User: An aspartate on one helix of my target, a putative DNA-binding protein from Bacillaceae, is surrounded by side chains from both halves of an antibody Fv.

The target is: MDQERWGRRIKAYRKLKGYTQVEFSDAIGVSLSIVGEIERGKRKPTKEFLERTVETLGVPLVELEPPHEK

The starting antibody is: VH: QVQLVQSGAEVKKPGASVKVSCKASGYTFTNYRINWMRQAPGQGLEWMGWIIIRNGLITYADKFQGRVTFTLDTSISTAYMELSRLRSDDTAVYYCARQPVLPGPPRNALDIWGQGTLVTVSS VL: DVVMTQSPLSLPVTLGQPASISCRSSQSLVDDDGKTYLHWYLQKPGQSPQLLIYLVSNRFSGVPDRFSGSGSGTDFTLKISRVEAEDVGVYYCMQTFQNPRTFGQGTKLEIK

Co-folded model of the target and the binder:
């Protein structure tokens, strides 16, 4: 539910910023397996994962967060 | 000129530590990560790990976990690799190389390498 | 760990003749976005490695067009259309698909 919405938004912003999944994994220091699971909605992103994503992509958390989760 | 300049050759005894420096110039240091590799005499290349400059996140290759430490001094655009409890089979040339963090060519390839630092471990 | 296997390990070549080096990975290097994370390096005698080809087939800046790369998910080839004396050295393939980063064993190209 919420993790699926998080996964879709993370994937969308990653692609908008020009990163492949491998390059994003490299940039945030998280294994490709974990990134893939998060993007597919099979794993919930941790607070730390989101902080690294915000810093790396230059996208504020409020923009990354699914609309129903503020 | 984009370059990575490493510290000079070192001769060490078993059990000692060595710290190799890698000074970056000619580019924005924080837009990259520094990878460390080594190459024993007459042998191939072996990845030791990396450090992401912007946030300090480190990954060590399992083989070196517990013996290697990566550090930074961003004020002088320099990365460091320290290898402890040296053994004779740690004799190698040690390289730093940069890898882009941002998207775009050459993607995540190691495009610029330091000149190498020979570390000789002998009793 | 991704195992990278090169062949041949020793490659004597006559000047002006073509050369071909094979690299195989123990798993696919293709990510979900369709990019393949295989690179080629040349280490000339007494020098550090230098990037030749990134992402299978893209020549790095300043690399002569006699170098070309090709391949698919696990099987890759570096070709030199006409070997020159300056091409002598050890060629490495490297994967950056996942950690740990791994290299092939190297292919030593020599002029015979």
């Amino acid at each position: 539910m919420d993790q699926e919405r998080w996964g879709r938004r993370i994937k969308a912003y990653r692609k908008l910023k020009g990163y492949t999944q491998v390059e994003f994994s490299d940039a945030i220091g998280v294994s490709l397996s974990i990134v893939g699971e998060i993007e597919r909605g099979k794993r919930k992103p941790t607070k730390e994962f989101l902080e690294r994503t915000v810093e790396t992509l230059g996208v504020p958390l409020v923009e990354l967060e699914p609309p129903h989760e503020k | 000129q984009v370059q990575l300049v490493q510290s000079g050759a070192e001769v060490k005894k078993p059990g000692a530590s060595v710290k190799v420096s890698c000074k970056a110039s000619g580019y924005t240091f924080t837009n990259y990560r520094i990878n460390w590799m080594r190459q024993a005499p007459g042998q191939g290349l072996e990845w030791m790990g990396w450090i992401i400059i912007r946030n300090g996140l480190i990954t060590y290759a399992d083989k070196f976990q517990g013996r290697v430490t990566f550090t930074l001094d961003t004020s002088i655009s320099t990365a460091y690799m320290e290898l402890s409890r040296l053994r004779s089979d740690d004799t190698a040339v040690y390289y730093c190389a940069r890898q882009p963090v941002l998207p775009g060519p050459p993607r995540n390839a190691l495009d610029i390498w330091g000149q190498g630092t020979l570390v000789t471990v002998s009793s | 760990d991704v195992v990278m296997t090169q062949s041949p390990l020793s490659l004597p070549v006559t000047l002006g003749q073509p050369a071909s080096i094979s690299c195989r990975s123990s798993q696919s290097l293709v990510d979900d976005d369709g990019k393949t994370y295989l690179h080629w390096y040349l280490q000339k005698p007494g020098q550090s490695p230098q990037l030749l080809i990134y992402l299978v087939s893209n020549r790095f800046s300043g690399v002569p067009d006699r170098f070309s790369g090709s391949g698919s998910g696990t099987d890759f080839t570096l070709k030199i259309s006409r070997v020159e004396a300056e091409d002598v050295g050890v060629y490495y393939c490297m994967q950056t698909f996942q950690n740990p980063r791994t290299f092939g064993q190297g292919t030593k190209l020599e002029i015979k």

What meets that aspartate?

Model: Target Asp26 meets Arg33, Trp50, Gln99 and Asn108 of the heavy chain (HC) and Arg101 of the light chain (LC). Numbering is sequential along each chain, and residues without HC or LC belong to the target. All structures here are computed, so every effect on binding is a prediction, not a measurement.

User: LC Asp33 forms a salt bridge with Arg14, touches Thr20 and hydrogen-bonds to the Gln21 backbone. What does tryptophan in its place do?

Model: Predicted affinity decreases sharply. No reliable pose emerges, but losing a negative charge and adding bulk beside Arg14 is a plausible cause.

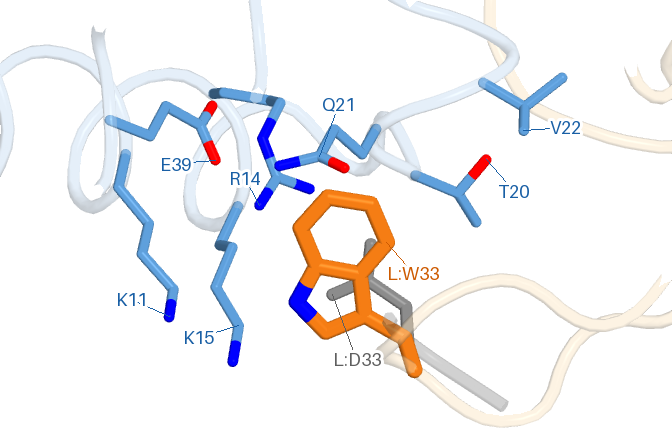
Tryptophan (orange) in place of LC Asp33 (gray), overlaid on the earlier pose, with target residues including Arg14, Thr20 and Gln21 in blue. Throughout, dashed lines are the polar contacts of just the one model drawn; the discussion ignores those that don't recur across predictions.

User: LC Lys35 rests against Thr20. What about isoleucine in its place?

Model: It comes out ahead in the prediction and becomes the current lead. Isoleucine keeps the Thr20 contact, perhaps suiting the threonine's methyl group better. Hydrogen bonds also shift: HC Arg107 gains one to the Gly18 backbone and LC Asp32 to Q21's position, Gln21, while HC Asn108 loses its bond to Asp26 and LC Asp31 its bond to Thr20.

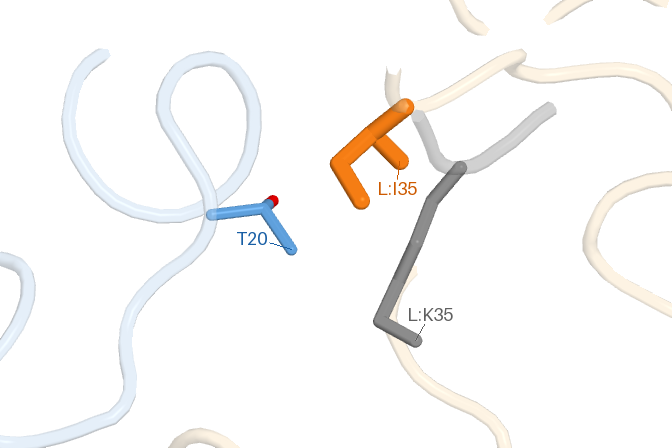
Isoleucine in place of LC Lys35, beside target Thr20.

User: LC Phe97 now lies against Leu32. How does leucine in its place fare?

Model: It falls far behind in the prediction. The antibody adopts a different pose, where the leucine touches Val22 and its backbone hydrogen-bonds to Thr20. The ring may help set the original orientation.

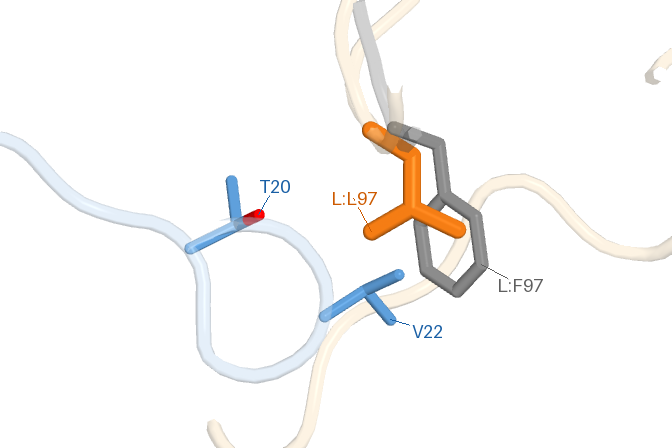
Leucine in place of LC Phe97, with the old binder overlaid on the new pose near target Thr20 and Val22.

User: And valine in place of LC Phe97, at that Leu32 contact?

Model: This is predicted to be very damaging. Valine only grazes Val22 and Leu32, and LC Asp32 loses a hydrogen bond to Gln21. It is probably too short to fill the ring's space.

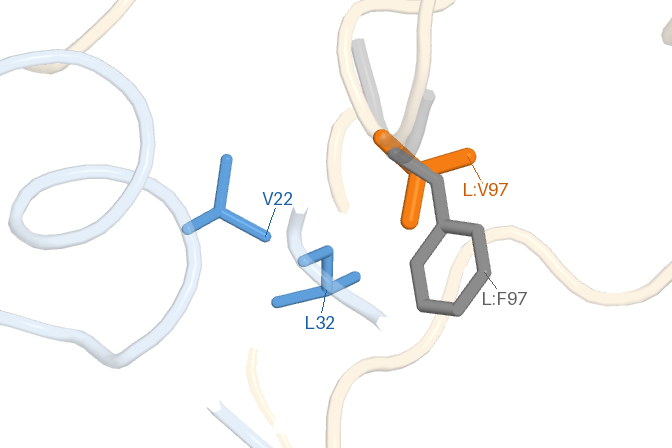
Valine in place of LC Phe97, near target Val22 and Leu32.

User: What about methionine in place of LC Phe97, facing Leu32?

Model: Predicted affinity decreases, though less steeply. Methionine does reach Leu32, suggesting that length helps but a flexible chain cannot match a broad, rigid ring.

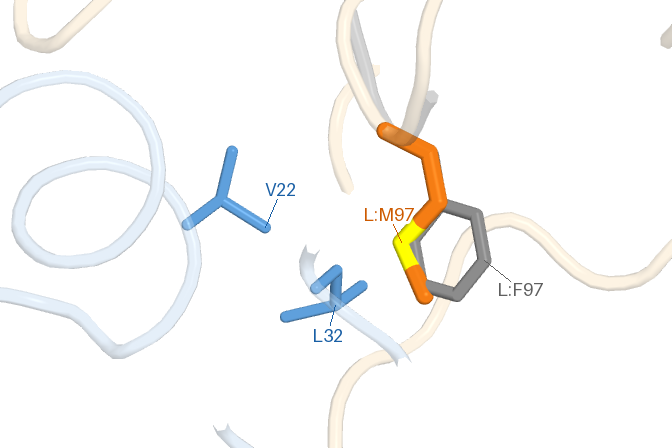
Methionine in place of LC Phe97, near target Val22 and Leu32.

User: LC Arg101 makes a salt bridge with Asp26. What happens with tyrosine in its place?

Model: The trial comes out far behind in the prediction. Tyrosine hardly reaches Asp26, and HC Trp50 loses its contact there. HC Arg33 picks up a salt bridge to Asp26, which apparently cannot make up for the original.

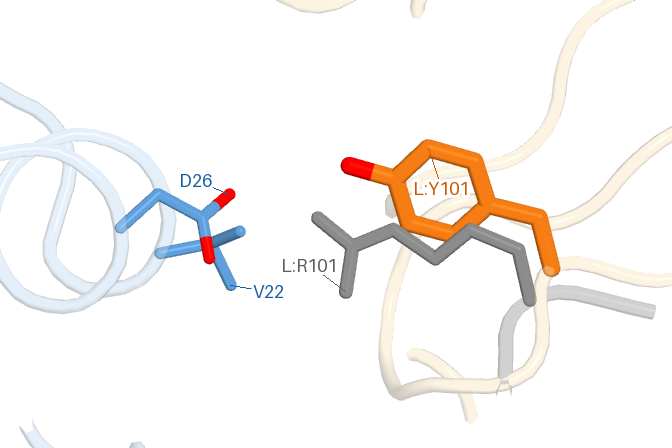
Tyrosine in place of LC Arg101, near target Val22 and Asp26.

User: LC Tyr37 sits against Thr20 and Val22, hydrogen-bonding to the former and to the latter's backbone. What if leucine takes its place?

Model: Predicted affinity decreases greatly. Leucine still touches Val22 but makes neither hydrogen bond, so the missing hydroxyl is a likely cause. LC Asp33 also loses the salt bridges to Lys11 and Lys15 that it has in the current lead.

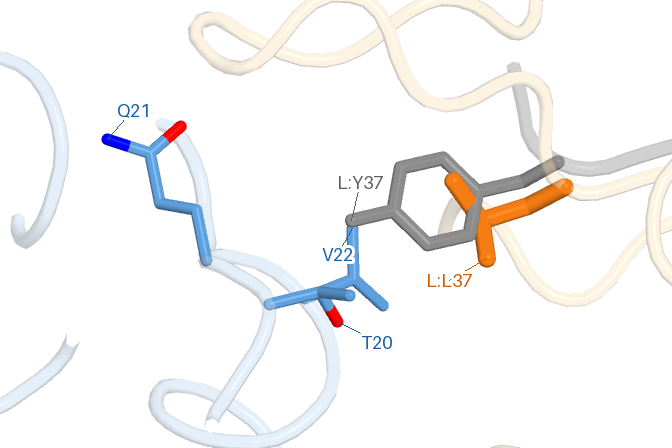
Leucine in place of LC Tyr37, near target Thr20, Gln21 and Val22.

User: LC Asp32 hydrogen-bonds to Gln21 through both backbone and side chain, and pairs with Arg40. How does threonine in its place do?

Model: The change is predicted to be severely damaging. There is no trustworthy pose to inspect, though a neutral threonine could not keep the Arg40 salt bridge, which may help anchor this loop.

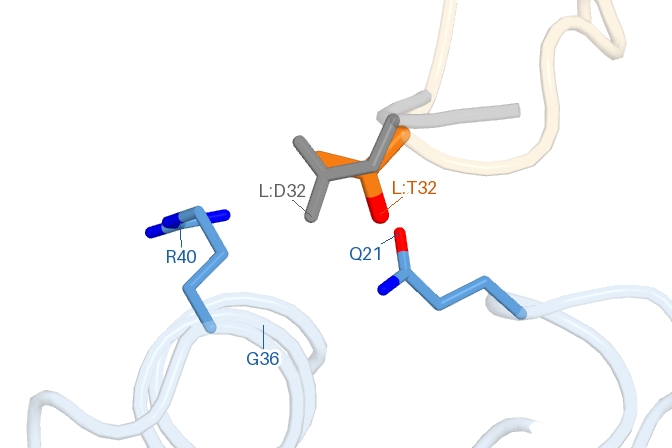
Threonine in place of LC Asp32, overlaid on the earlier pose near target Gln21, Gly36 and Arg40.

User: HC Ile52 only brushes Asp26 and Ala27. What about asparagine in its place?

Model: Predicted affinity increases, making this the current lead. The asparagine's own contact is just as light, but nearby HC Asn55 gains a hydrogen bond to the Ala27 backbone. A polar residue may let the loop settle against exposed backbone.

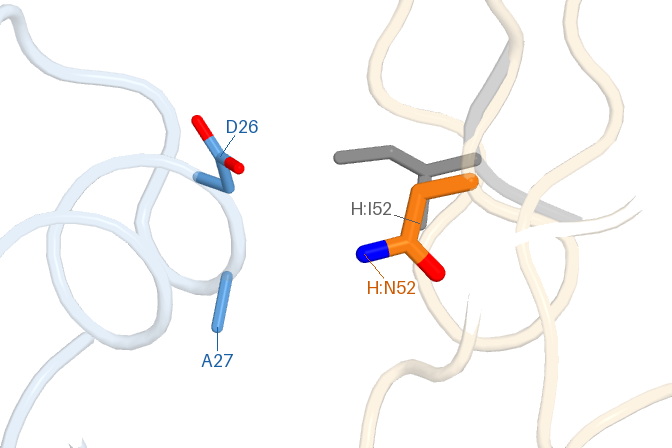
Asparagine in place of HC Ile52, near target Asp26 and Ala27.

User: And asparagine in place of LC Arg101, the salt-bridge partner of Asp26?

Model: The prediction puts it far behind. Asparagine makes no lasting target contact, and HC Arg33 again pairs with Asp26. Together with the tyrosine trial, this suggests the position needs both reach and positive charge.

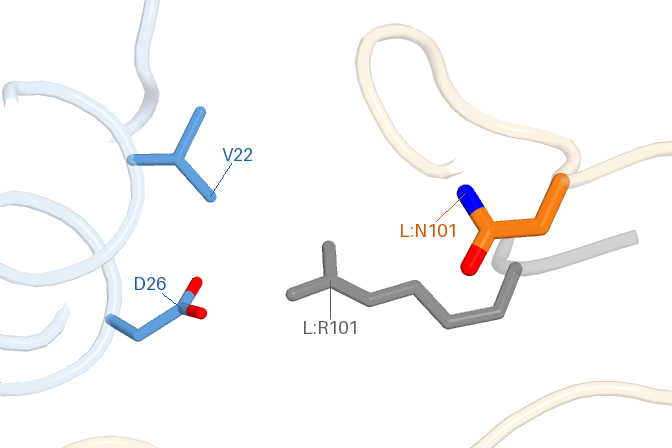
Asparagine in place of LC Arg101, near target Val22 and Asp26.

User: What does glutamine do in place of LC Tyr37, which bonds to Thr20 and the Val22 backbone?

Model: It is predicted to be damaging. Glutamine touches Val22 but, although polar, reproduces neither bond. The rigid ring probably holds its hydroxyl just where those partners lie.

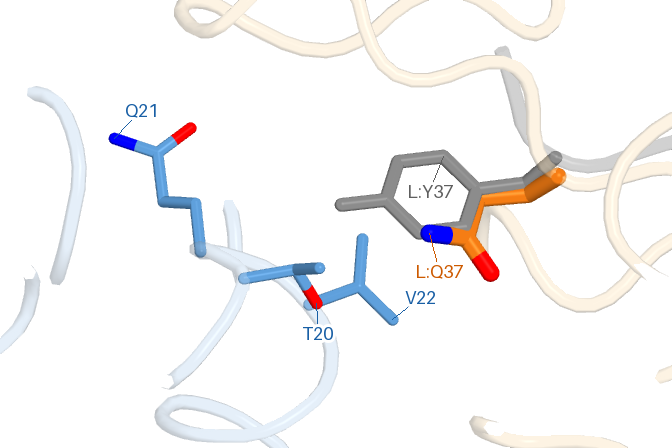
Glutamine in place of LC Tyr37, near target Thr20, Gln21 and Val22.

User: HC Pro103 nestles against Gly18 and Tyr19 in a target loop. What about arginine in its place?

Model: Predicted affinity decreases steeply. Arginine keeps the Gly18 contact but loses Tyr19. Proline's compact ring may both fit this surface and stiffen its own loop.

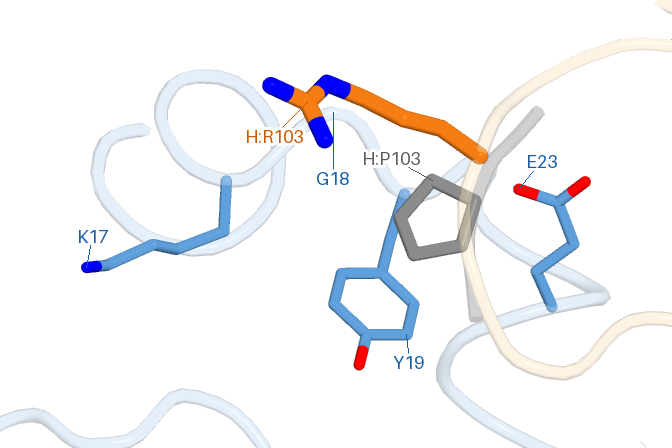
Arginine in place of HC Pro103, near target Lys17, Gly18, Tyr19 and Glu23.

User: HC Leu57 leans on Arg52. How does tyrosine in its place compare?

Model: It is predicted to be tolerated, with essentially no difference, so the current lead keeps leucine. Tyrosine skims Ile28 and Arg52, hinting that close packing matters little here.

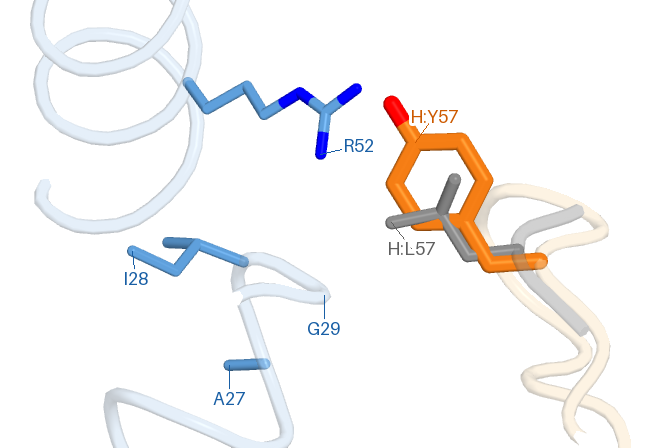
Tyrosine in place of HC Leu57, near target Ile28 and Arg52.

User: HC Arg33 touches Asp26 and hydrogen-bonds to its backbone. What follows from phenylalanine in its place?

Model: This is predicted to be advantageous and becomes the current lead. The ring lies against Asp26 without that bond, while HC Asn52 gains a hydrogen bond to the Ala27 backbone and HC Asn108 regains its bond to Asp26. The benefit may come from positioning these neighbors, with LC Arg101 already balancing the charge.

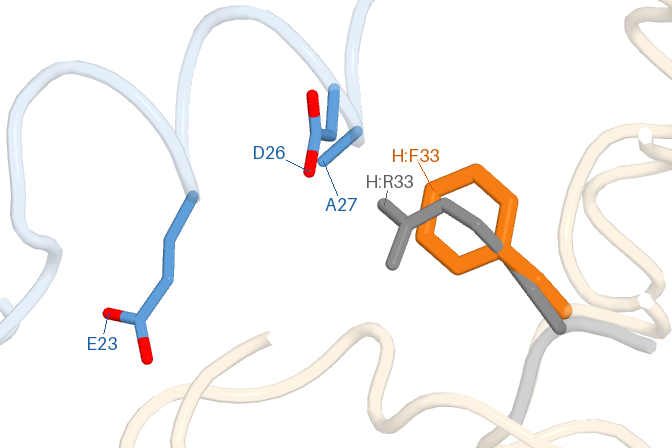
Phenylalanine in place of HC Arg33, near target Glu23, Asp26 and Ala27.

User: What about arginine in place of HC Asn108, which now bonds to Asp26?

Model: It comes out far behind in the prediction. Arginine forms a salt bridge with Asp26, bonds to the Val22 backbone and touches Val22 and Glu23. However, HC Arg107 loses packing against Glu23, and LC Asp31 and LC Asp32 lose contacts with Gln21. The larger residue may crowd an already occupied site.

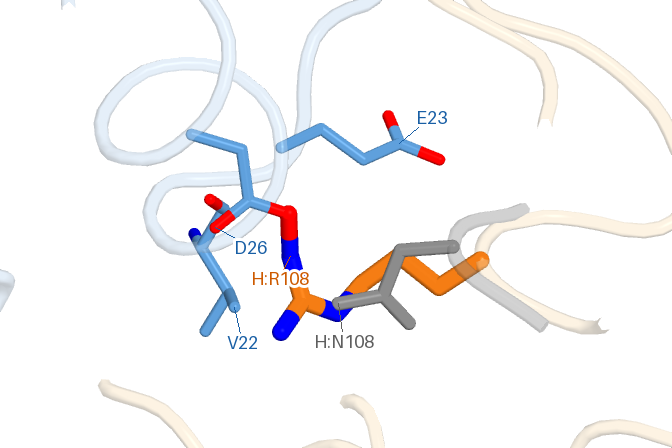
Arginine in place of HC Asn108, near target Val22, Glu23 and Asp26.

User: HC Pro103 still meets Gly18 and Tyr19. How does arginine in its place fare in the current lead?

Model: Predicted affinity decreases. Arginine makes only glancing contact with Gly18 and Glu23, and although HC Leu102 now meets Tyr19, that seems not to replace the proline's fit.

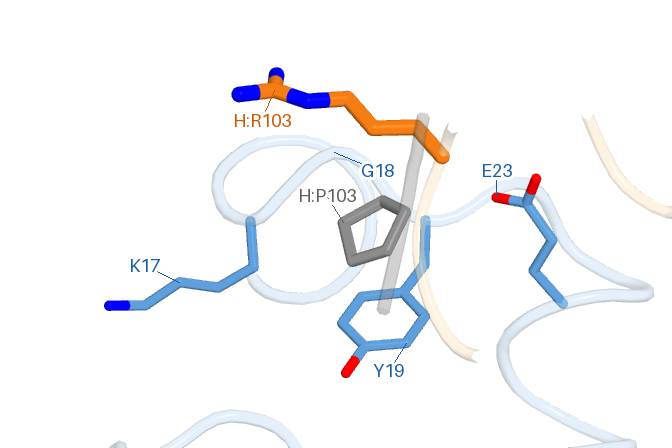
Arginine in place of HC Pro103, near target Gly18, Tyr19 and Glu23.

User: And in this background, leucine in place of LC Tyr37, still bonded to Thr20 and the Val22 backbone?

Model: That comes out behind in the prediction. Leucine again keeps only the Val22 packing, supporting the idea that tyrosine's hydrogen bonds matter.

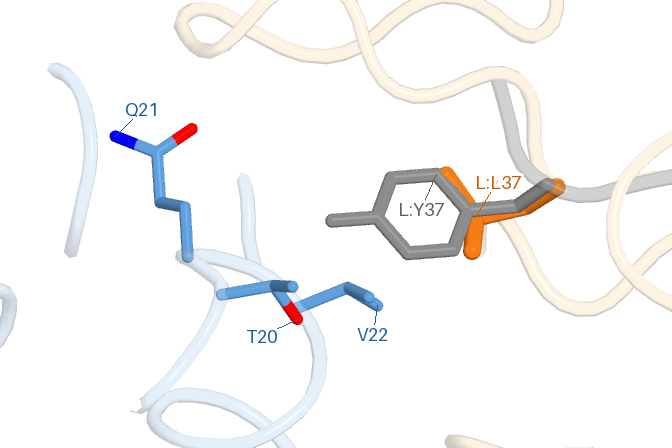
Leucine in place of LC Tyr37, beside target Thr20, Gln21 and Val22.

User: LC Asp31 rests on Gln21. What does threonine in its place do?

Model: The change is predicted to be damaging. Threonine just brushes Val22 and Leu32, and neighboring LC Asp32 loses its hydrogen bonds and packing with Gln21. LC Asp31 may serve mainly to hold the loop in shape.

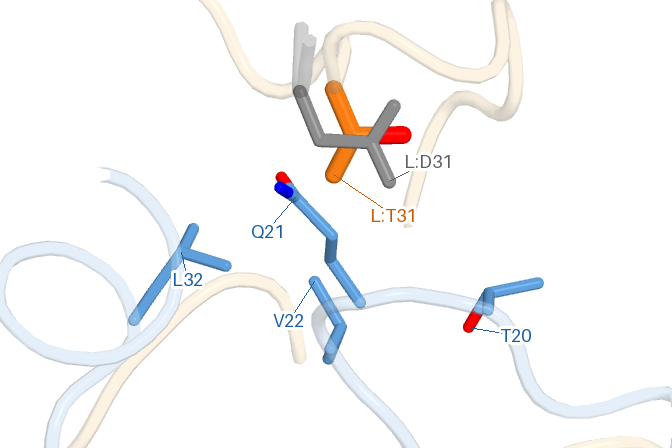
Threonine in place of LC Asp31, near target Gln21, Val22 and Leu32.

User: Which design is best overall?

Model: The one with isoleucine in place of LC Lys35, asparagine in place of HC Ile52 and phenylalanine in place of HC Arg33. It comes out far ahead of the start in the prediction, with a confidently modeled interface.

Its sequence is: VH: QVQLVQSGAEVKKPGASVKVSCKASGYTFTNYFINWMRQAPGQGLEWMGWINIRNGLITYADKFQGRVTFTLDTSISTAYMELSRLRSDDTAVYYCARQPVLPGPPRNALDIWGQGTLVTVSS VL: DVVMTQSPLSLPVTLGQPASISCRSSQSLVDDDGITYLHWYLQKPGQSPQLLIYLVSNRFSGVPDRFSGSGSGTDFTLKISRVEAEDVGVYYCMQTFQNPRTFGQGTKLEIK

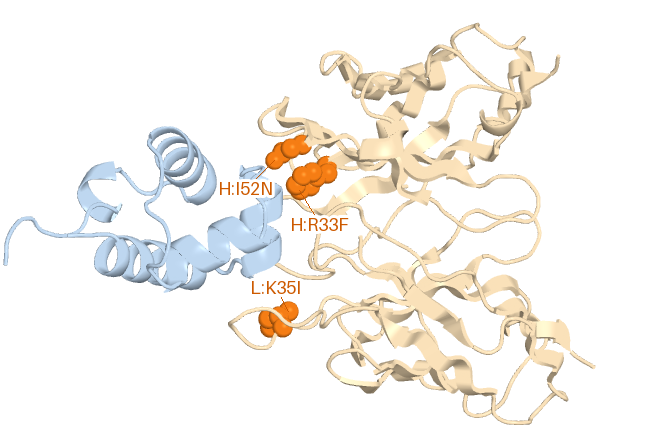
The whole final complex, with the target pale blue, the binder pale orange and side chains that differ from the start as orange spheres.

User: What does this target want from a binder?

Model: Around Asp26, the predictions favor a long, positive side chain at LC Arg101, neutral hydrogen-bonding partners at HC Gln99 and HC Asn108, and aromatic packing from HC Phe33 and HC Trp50, although HC Gln99 and HC Trp50 are untested. Small polar residues, HC Asn52 and HC Asn55, suit the Ala27 backbone.

Elsewhere they favor acidic LC Asp32 facing Arg40 and LC Asp33 facing Lys11, Arg14 and Lys15, supported by LC Asp31. The stretch from Gly18 to Val22 suits compact HC Pro103, nonpolar LC Ile35 and the hydroxyl-bearing ring of LC Tyr37, while Leu32 suits the ring of LC Phe97. They weigh against removing those charges, trading those light-chain rings for smaller or more flexible side chains, and putting arginine in place of HC Pro103 or HC Asn108, even where it adds a salt bridge.